# An antibody Fv against an ArsR-type protein

A tryptophan sits in a short loop between two strands of our target, its large indole ring a few residues along from an arginine. The target is an HTH ArsR-type domain-containing protein from Thermanaerothrix, and the binder is an antibody Fv. Every structure and ranking here comes from computation, and none has been checked by experiment.

Target sequence: MNENSAFTDPYDSLAALFRALSHPARLAILEVLREGEACVCHIETLLGLRQAYVSQQLMLLRQSRLVSMRRQGWNVFYYISDPRVFEVLDQARAMLPAPLPPLPRTPASQCTCPKCRIAPQMQ

Starting binder: VH: EVQLVQSGAEVKKPGESLRISCKGSGYTFEFYILEWVRQMPGKGLEWMGDIDPEHSDINYSPSFQGHVTISADKSISTAYLQWSSLKASDTAMYYCARLGDIDDRAIAYWGQGTLVTVSS VL: DIVMTQTPLSLPVTPGEPASISCKSSQSLLSSSSGKNYLTWYLQKPGQSPQLLIYWASNRASGVPDRFSGSGSGTDFTLKISRVEAEDVGVYYCQNTLEIPFTFGQGTKLEIK

Folding the sequences together gives this model.
């Protein structure tokens, strides 16, 4: 049997977590979800990304157990499954020389997802 | 490779119970909606319902609500379709199937089907 | 429930000729949230499980030949085969994938005459 990095094997799961975080689109999606759950159409509209690409990134975040989904009838909503990820990200942001710009806000009139159609009344 | 392997054909009498199974492999089972589709002999496809295996969140077609039970055991990557009391009209081919992407809602992968025959 | 109506129910074709199948829904399948038409097409070849052909009304699934095309919006949808081949025989189904129950059309049996 070939011996590989046996003494480093315990770090494989931690490395996988950081690989999931090592992507601008996935970091931006996590920031969208920090404020609450969202459908794919909300994320696509807010970030200016194509739906198929957003769905792919969401699957990668689900595989890392950072994001989960739930249904309400035929609507699918994605949400943060482990909010401790933000403790990690907030400390990493503090290492940067300049703060990141805030994400744009989606006007309710431009997004018809259930979240956005309710949002102006539920601030 | 994504595969859905269903349990074998069943011959039953009216009034008997039955549970058929669908085992998924080649993917993370609980991350994909799994569908059940009926095809009566010589007839078209009928959507029966689906399940989110991660949360055991189930939708039934009104035509099947209360007549079948959909369930899943994600620890063994297996979904189930179950009848407490079979009728002759339950004679059909039953497919399990998986969406390709939850957000496109298209059924991209189909099991081989389980033929259920209910006769006296 | 959204009723899906296919025409024709039987479609005999000569090999090499085009074929066209209509699918009409009792309600619009255009999602206001995504801007997509949630209409899906399947082919069930004789003795086989169904297979995905088209999703979102016009997007071909992986591995589907380009002689298959889907079009339409709202309530009226069409599947076209530009040049029918012998391997295209089987039953074609449209499906509402906008809202549950995700109803199927009755099927269109394509046969070589």
């Amino acid at each position: 049997m070939n011996e590989n990095s046996a003494f480093t094997d315990p770090y494989d799961s931690l490395a996988a977590l950081f690989r999931a975080l090592s992507h601008p689109a996935r970091l931006a999606i996590l920031e969208v979800l920090r404020e609450g759950e969202a459908c794919v159409c909300h994320i696509e509209t807010l970030l200016g990304l194509r739906q198929a690409y957003v769905s792919q990134q969401l699957m990668l975040l689900r595989q890392s157990r950072l994001v989960s989904m739930r249904r309400q009838g035929w609507n699918v909503f994605y949400y943060i499954s482990d909010p401790r990820v933000f403790e990690v990200l907030d400390q990493a942001r503090a290492m940067l020389p300049a703060p990141l710009p805030p994400l744009p806000r989606t006007p309710a009139s431009q997004c018809t997802c259930p979240k956005c159609r309710i949002a102006p009344q539920m601030q | 490779e994504v595969q859905l392997v269903q349990s074998g054909a069943e011959v039953k009498k009216p009034g008997e119970s039955l549970r058929i199974s669908c085992k998924g492999s080649g993917y993370t089972f609980e991350f994909y909606i799994l569908e059940w589709v009926r095809q009566m002999p010589g007839k078209g496809l009928e959507w029966m319902g689906d399940i989110d295996p991660e949360h055991s969140d189930i939708n039934y077609s009104p035509s099947f609500q209360g007549h079948v039970t959909i369930s899943a055991d994600k620890s063994i990557s297996t979904a189930y379709l179950q009848w407490s009391s079979l009728k002759a009209s339950d004679t059909a081919m039953y497919y399990c199937a998986r969406l390709g992407d939850i957000d496109d809602r298209a059924i991209a992968y189909w099991g081989q089907g389980t033929l259920v025959t209910v006769s006296s | 429930d959204i009723v899906m109506t296919q025409t024709p129910l039987s479609l005999p074709v000569t090999p090499g000729e085009p074929a066209s199948i209509s699918c009409k829904s009792s309600q619009s399948l255009l999602s206001s949230s995504s801007g997509k038409n949630y209409l899906t097409w399947y082919l069930q070849k004789p003795g086989q499980s169904p297979q995905l052909l088209i999703y979102w009304a016009s997007n071909r699934a992986s591995g589907v030949p380009d002689r298959f095309s889907g079009s339409g919006s709202g309530t009226d949808f069409t599947l076209k085969i530009s040049r029918v081949e012998a391997e295209d025989v089987g039953v074609y189904y449209c499906q509402n994938t906008l809202e549950i129950p995700f109803t199927f059309g009755q099927g269109t049996k394509l046969e070589i005459k």

H: and L: mark the binder's heavy and light chains, each numbered sequentially; residues without a prefix are the target's. At the outset, CDR-H1 lies against Met59, Arg62, Gln63 and Arg65, CDR-H2 meets Arg62 and the strand carrying Arg71, and CDR-H3 reaches Val40, Ser55 and Tyr78. CDR-H3 and CDR-L3 both touch that tryptophan, Trp74. We compare each variant with the parent, the best design so far.

## 1. H:Asp50 to Tyr

Mutating H:Asp50 to Tyr in CDR-H2 gives a variant that ranks far worse. The aspartate forms a salt bridge with Arg71, whereas the variant cannot be placed reliably on the target. A bulky, neutral ring probably makes a poor substitute for that compact negative charge.

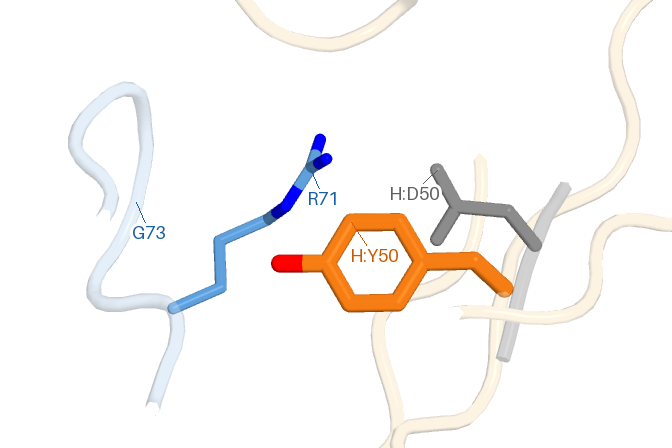
H:Asp50 to Tyr near Arg71 and Gly73, with the old side chain gray, the new one orange and the target's residues blue. Only one of the repeated predictions is pictured each time, with dashes for its possible hydrogen bonds; the text goes by what most predictions agree on, which may be fewer bonds.

## 2. H:His55 to Asn, H:Asp103 to Pro, L:Ser33 to Asp

Together, these mutations in CDR-H2, CDR-H3 and CDR-L1 are predicted to destabilize the complex severely. In the parent, H:His55 hydrogen-bonds to Tyr79 and the Met69 backbone, and the L:Ser33 backbone bonds to Thr112. H:Asp103 rests against Val40 and Tyr78 while bonding to Ser55 and Tyr78. Proline cannot make those side-chain bonds, but with no dependable model of the variant, we cannot single it out.

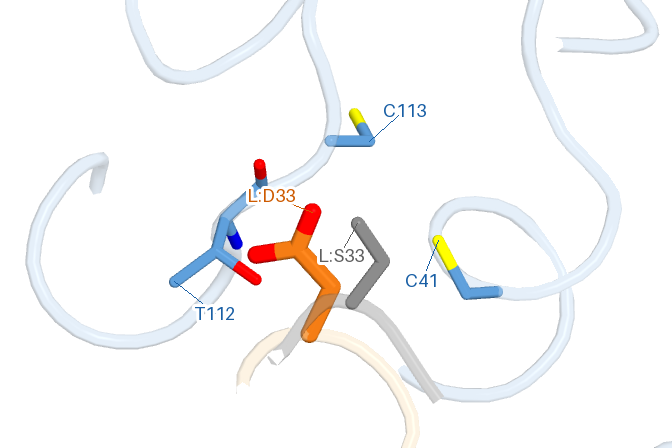
L:Ser33 to Asp near Cys41, Thr112 and Cys113, with the variant overlaid on the earlier pose.

## 3. H:Ile33 to Leu, H:Asp103 to Leu, L:Ser32 to Lys

With these changes to CDR-H1, CDR-H3 and CDR-L1, predicted binding is much weaker. H:Ile33 originally leans on Arg71, and L:Ser32 just grazes Thr112. Leucine at H:103 puts hydrocarbon where a carboxylate met two hydroxyls, a plausible cost, though the variant's position is too uncertain to tell.

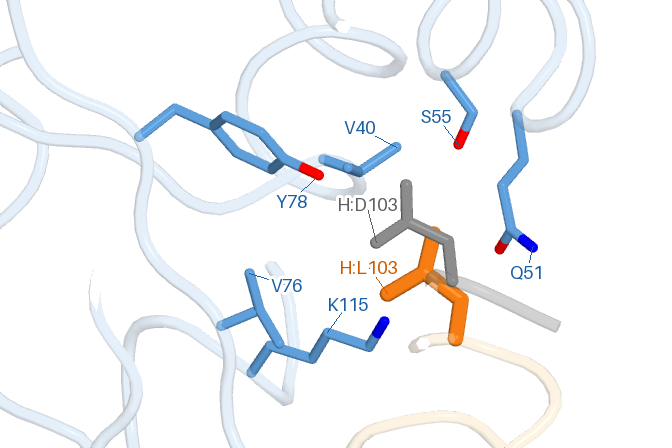
H:Asp103 to Leu among Val40, Gln51, Ser55 and Tyr78.

## 4. L:Ile100 to Lys

In CDR-L3, L:Ile100 to Lys is expected to hurt badly. The isoleucine only brushes Trp74, yet the variant has no trustworthy binding mode. So faint a contact hardly explains this; perhaps a positive charge is unwelcome near Arg71.

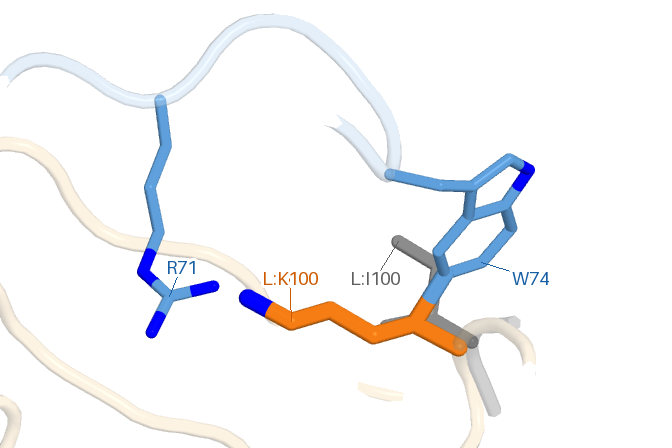
L:Ile100 to Lys near Arg71 and Trp74.

## 5. H:Asp103 to Glu

The variant carrying H:Asp103 to Glu ranks better and becomes the parent. Glutamate keeps the Val40 contact and reaches Gln51, giving up Tyr78 and Ser55. Meanwhile, H:Arg105 and L:Phe102 settle against Trp74 as L:Glu99 leaves it. The extra methylene may let the loops sit more comfortably while preserving the charge. Notice that a design can shed hydrogen bonds and still rise in rank.

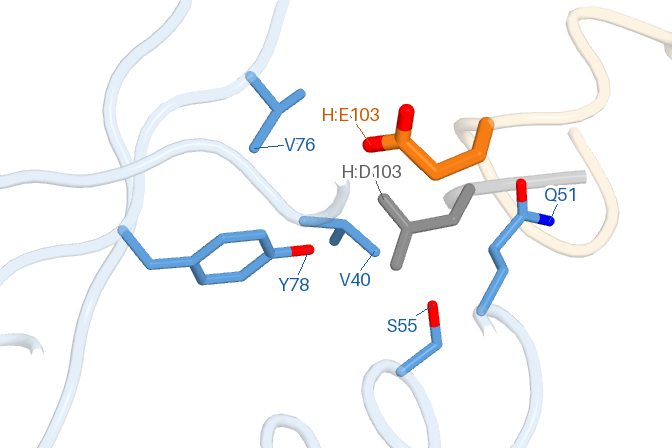
H:Asp103 to Glu among Val40, Gln51, Ser55 and Tyr78.

## 6. L:Thr97 to Asn

Changing L:Thr97 to Asn in CDR-L3 is predicted to weaken binding. Threonine lies against Trp74, while asparagine makes no lasting contact with the target. The indole likely prefers threonine's methyl group to a more polar side chain.

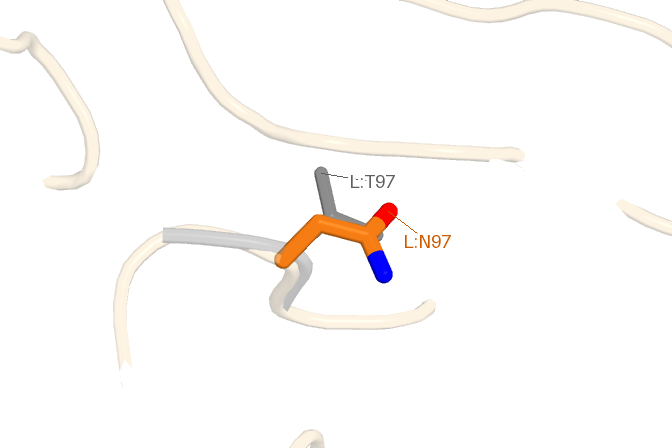
L:Thr97 to Asn, with the old binder overlaid on the new pose and no target residue near enough to draw.

## 7. H:Ile33 to Leu, L:Ser32 to Lys, L:Ser33 to Asp

This combination is predicted to stabilize the complex, and all three mutations carry forward. At H:33, leucine keeps the Arg71 contact and trades Met69 for Trp74. Neither serine holds the target steadily in the parent, nor does the new lysine, but L:Asp33 forms a salt bridge with Arg117. Either new contact could contribute.

Each mutation has already appeared in variant 2 or 3, beside a nonpolar residue at H:103. A poor combination, then, need not condemn its parts.

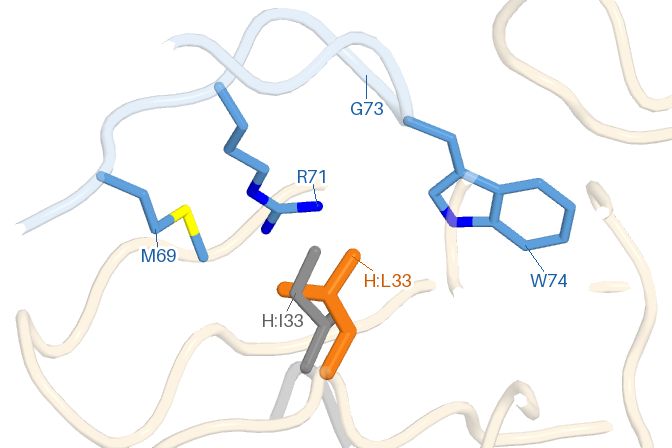
H:Ile33 to Leu beside Met69, Arg71 and Trp74.

## 8. H:Tyr32 to Thr, H:Glu103 to Leu, H:Arg105 to Trp

These heavy-chain mutations rank far worse than the parent. They replace the CDR-H1 ring that covers Met59, the glutamate beside Val40 and Gln51, and a CDR-H3 arginine that lies along Trp74 and hydrogen-bonds to its backbone and to Asn75. No credible arrangement emerges for the variant, and any of these losses might matter.

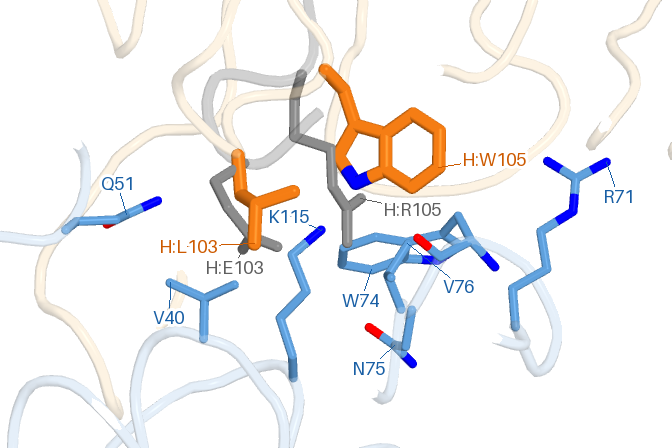
H:Arg105 to Trp and H:Glu103 to Leu near Val40, Gln51, Trp74 and Asn75.

## 9. L:Asp33 to Ser, L:Ser34 to Val, L:Gln95 to Ser

With this set in CDR-L1 and CDR-L3, the Fv is predicted to bind far more weakly. L:Ser33 touches Cys111 and Thr112 instead of pairing with Arg117, and the faint contacts of L:34 with Thr112 and L:95 with Trp74 fade.

Now look across to the heavy chain. In the parent, H:Glu35 and H:Asp50 hydrogen-bond to Trp74, with H:Glu35 also pressed against it. All of that disappears while L:Ile100 meets the tryptophan, suggesting that the ring has shifted between the chains.

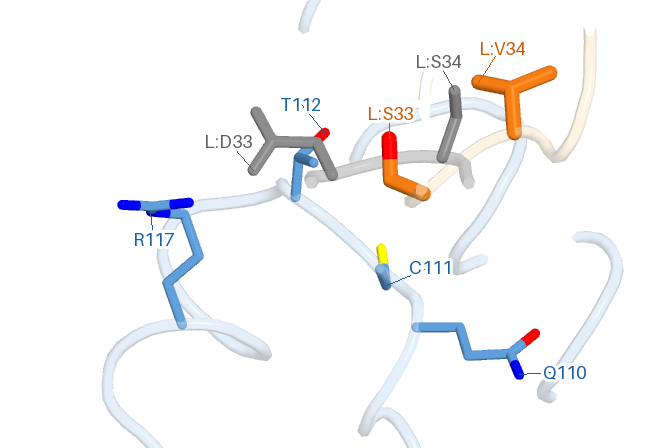
L:Asp33 to Ser and L:Ser34 to Val near Cys111, Thr112 and Arg117.

## 10. L:Phe102 to Leu

Predicted binding falls sharply with L:Phe102 to Leu in CDR-L3. Phenylalanine contacts both Gly73 and Trp74; leucine keeps only Trp74. Again L:Ile100 gains the tryptophan while H:Glu35 and H:Asp50 lose it, this time through a single mutation. The flat aromatic ring probably holds Trp74 where those acids can reach it.

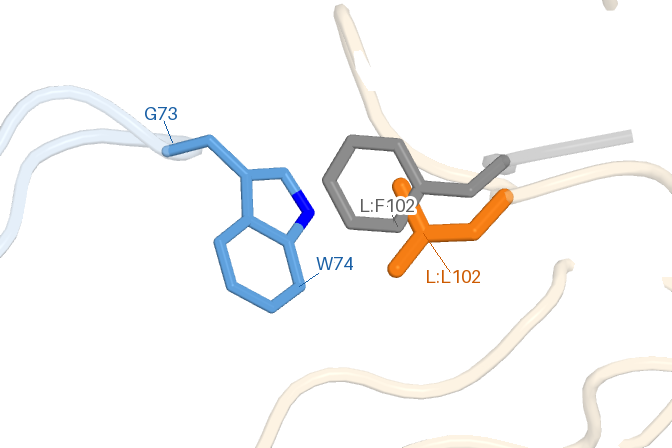
L:Phe102 to Leu beside Gly73 and Trp74.

## 11. H:Leu99 to Asp, H:Glu103 to Asp, L:Asp33 to Ser

These mutations are expected to hurt a great deal. In CDR-H3, H:Asp99 abandons the contact that leucine makes with Trp74, although H:Asp103 recovers its bonds to Ser55 and Tyr78. L:Ser33 exchanges the Arg117 salt bridge for contact with Thr112. Once more, Trp74 leaves H:Glu35 and H:Asp50, now meeting L:Glu99 and L:Ile100. A charge in place of a nonpolar neighbour may unsettle the ring, but the mutations cannot be separated here.

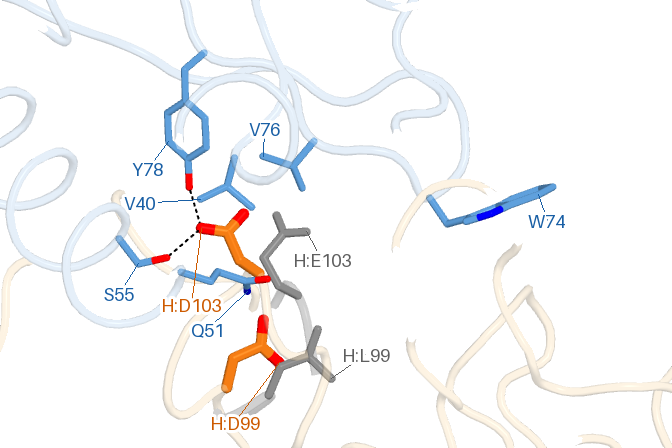
H:Glu103 to Asp and H:Leu99 to Asp near Ser55, Trp74 and Tyr78.

## 12. H:Thr28 to Ala

Trimming H:Thr28 to Ala in CDR-H1 is predicted to tighten binding, so this variant becomes the parent. Both residues merely skim Gln63, and the contacts offer no explanation for the gain.

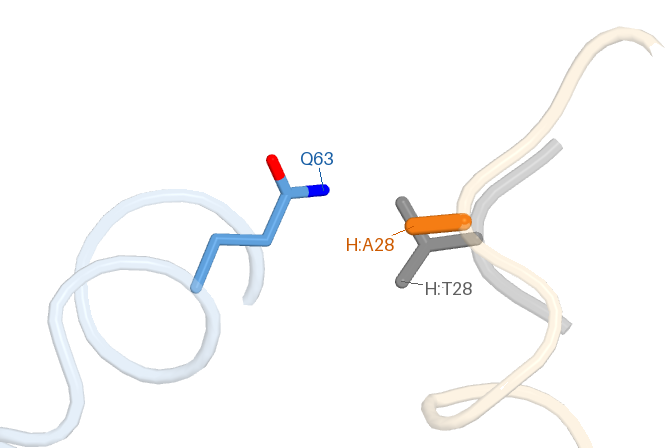
H:Thr28 to Ala near Gln63.

## 13. H:Asp101 to Ser

In CDR-H3, H:Asp101 to Ser ranks worse. Aspartate hydrogen-bonds to Gln51 and Ser55, which the shorter serine apparently cannot reach. H:Glu103 picks up Ser55, and contacts appear at Gln63 and Met69. However, H:Phe31 loses Arg65, H:Leu33 loses Arg71, and the bond from H:Glu35 to Trp74 breaks.

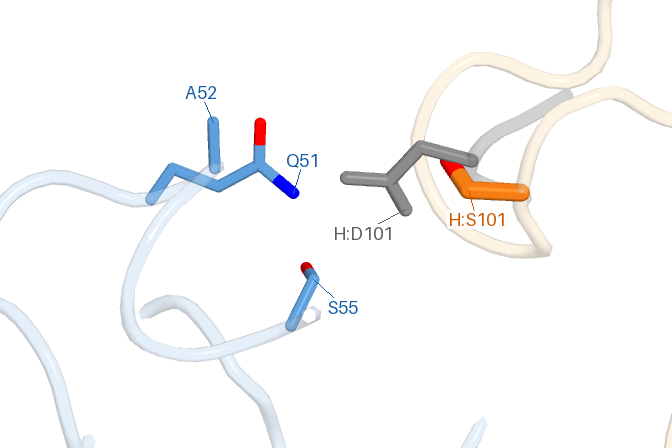
H:Asp101 to Ser beside Gln51, Ala52 and Ser55.

## 14. L:Thr97 to Glu

The mutation L:Thr97 to Glu is predicted to destabilize the complex greatly. Threonine sits against Trp74, while the glutamate variant yields no convincing model. Taken with asparagine in variant 6, this suggests that a larger, more polar side chain fits poorly here, especially a charged one.

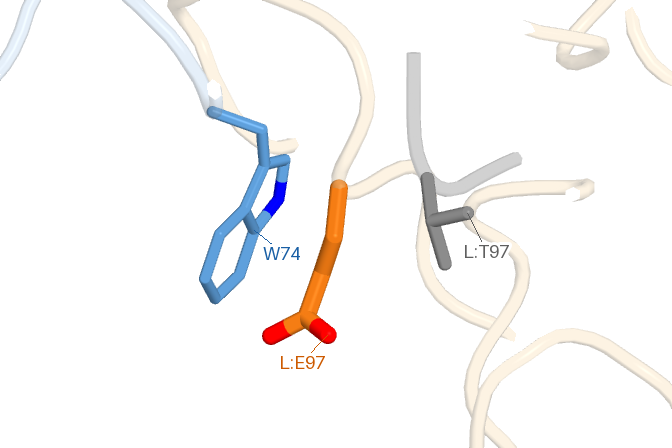
L:Thr97 to Glu beside Trp74.

## 15. H:Ile58 to Thr, H:Asn59 to Leu, H:Ile102 to Val

Predicted binding is far weaker with these changes to CDR-H2 and CDR-H3. H:58 stays marginal to Arg71, while H:Leu59 makes fuller contact with Arg71 and Gly73 than asparagine does. H:Ile102 lies against Trp74 and Val76, but valine only grazes Gln51 and Ala52. That lost nonpolar contact is a plausible cause, though untested alone.

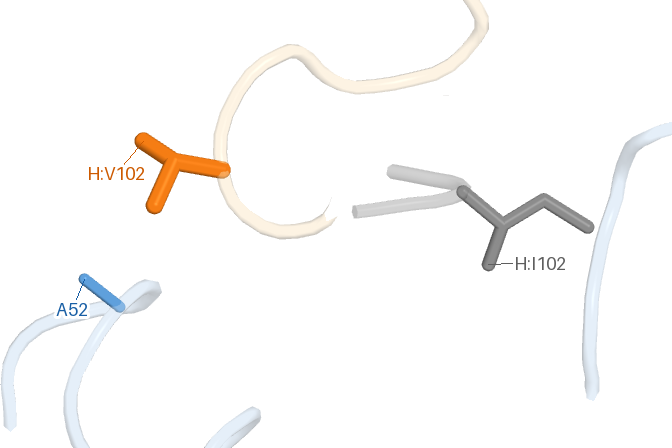
H:Ile102 to Val near Ala52, with the old binder overlaid on the new pose.

## The best design

Variant 12 is the overall best, ranking far above the start with a confidently predicted interface. It carries H:Thr28 to Ala, H:Ile33 to Leu, H:Asp103 to Glu, L:Ser32 to Lys and L:Ser33 to Asp. In its final model, L:Lys32 and L:Asp33 make backbone hydrogen bonds to Arg117 and Thr112, respectively, so the earlier salt bridge is uncertain.

Final sequence: VH: EVQLVQSGAEVKKPGESLRISCKGSGYAFEFYLLEWVRQMPGKGLEWMGDIDPEHSDINYSPSFQGHVTISADKSISTAYLQWSSLKASDTAMYYCARLGDIEDRAIAYWGQGTLVTVSS VL: DIVMTQTPLSLPVTPGEPASISCKSSQSLLSKDSGKNYLTWYLQKPGQSPQLLIYWASNRASGVPDRFSGSGSGTDFTLKISRVEAEDVGVYYCQNTLEIPFTFGQGTKLEIK

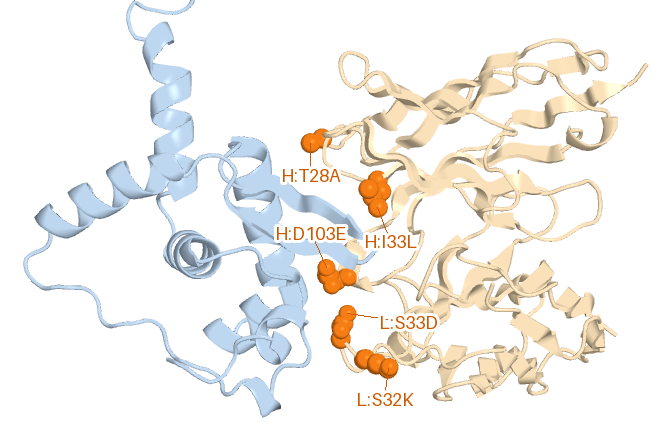
The final complex, with the target pale blue, the binder pale orange and the mutated side chains as orange spheres.

## What this target wants

The predictions favor enclosing Trp74 between the chains: an aromatic ring at L:102, a compact threonine at L:97, aliphatic side chains at H:99 and H:102, and H:Arg105 alongside. Acids at H:35 and H:50 supply its hydrogen bonds.

They also favor acids facing the arginines, with H:Asp50 and H:Asp57 at Arg71, H:Glu54 at Arg62 and H:Glu30 at Arg65, while H:Phe31 and H:Tyr32 cover Met59. Of these, only H:50 is tested alone. Near Gln51, they prefer aspartate at H:101 and glutamate at H:103.

By these predictions, we should avoid bulk in place of H:Asp50, lysine at L:100 and larger polar residues at L:97. Nonpolar residues at H:103 are suspect, though seen only in combinations. Above all, be wary of mutations that pull Trp74 away from its heavy-chain partners.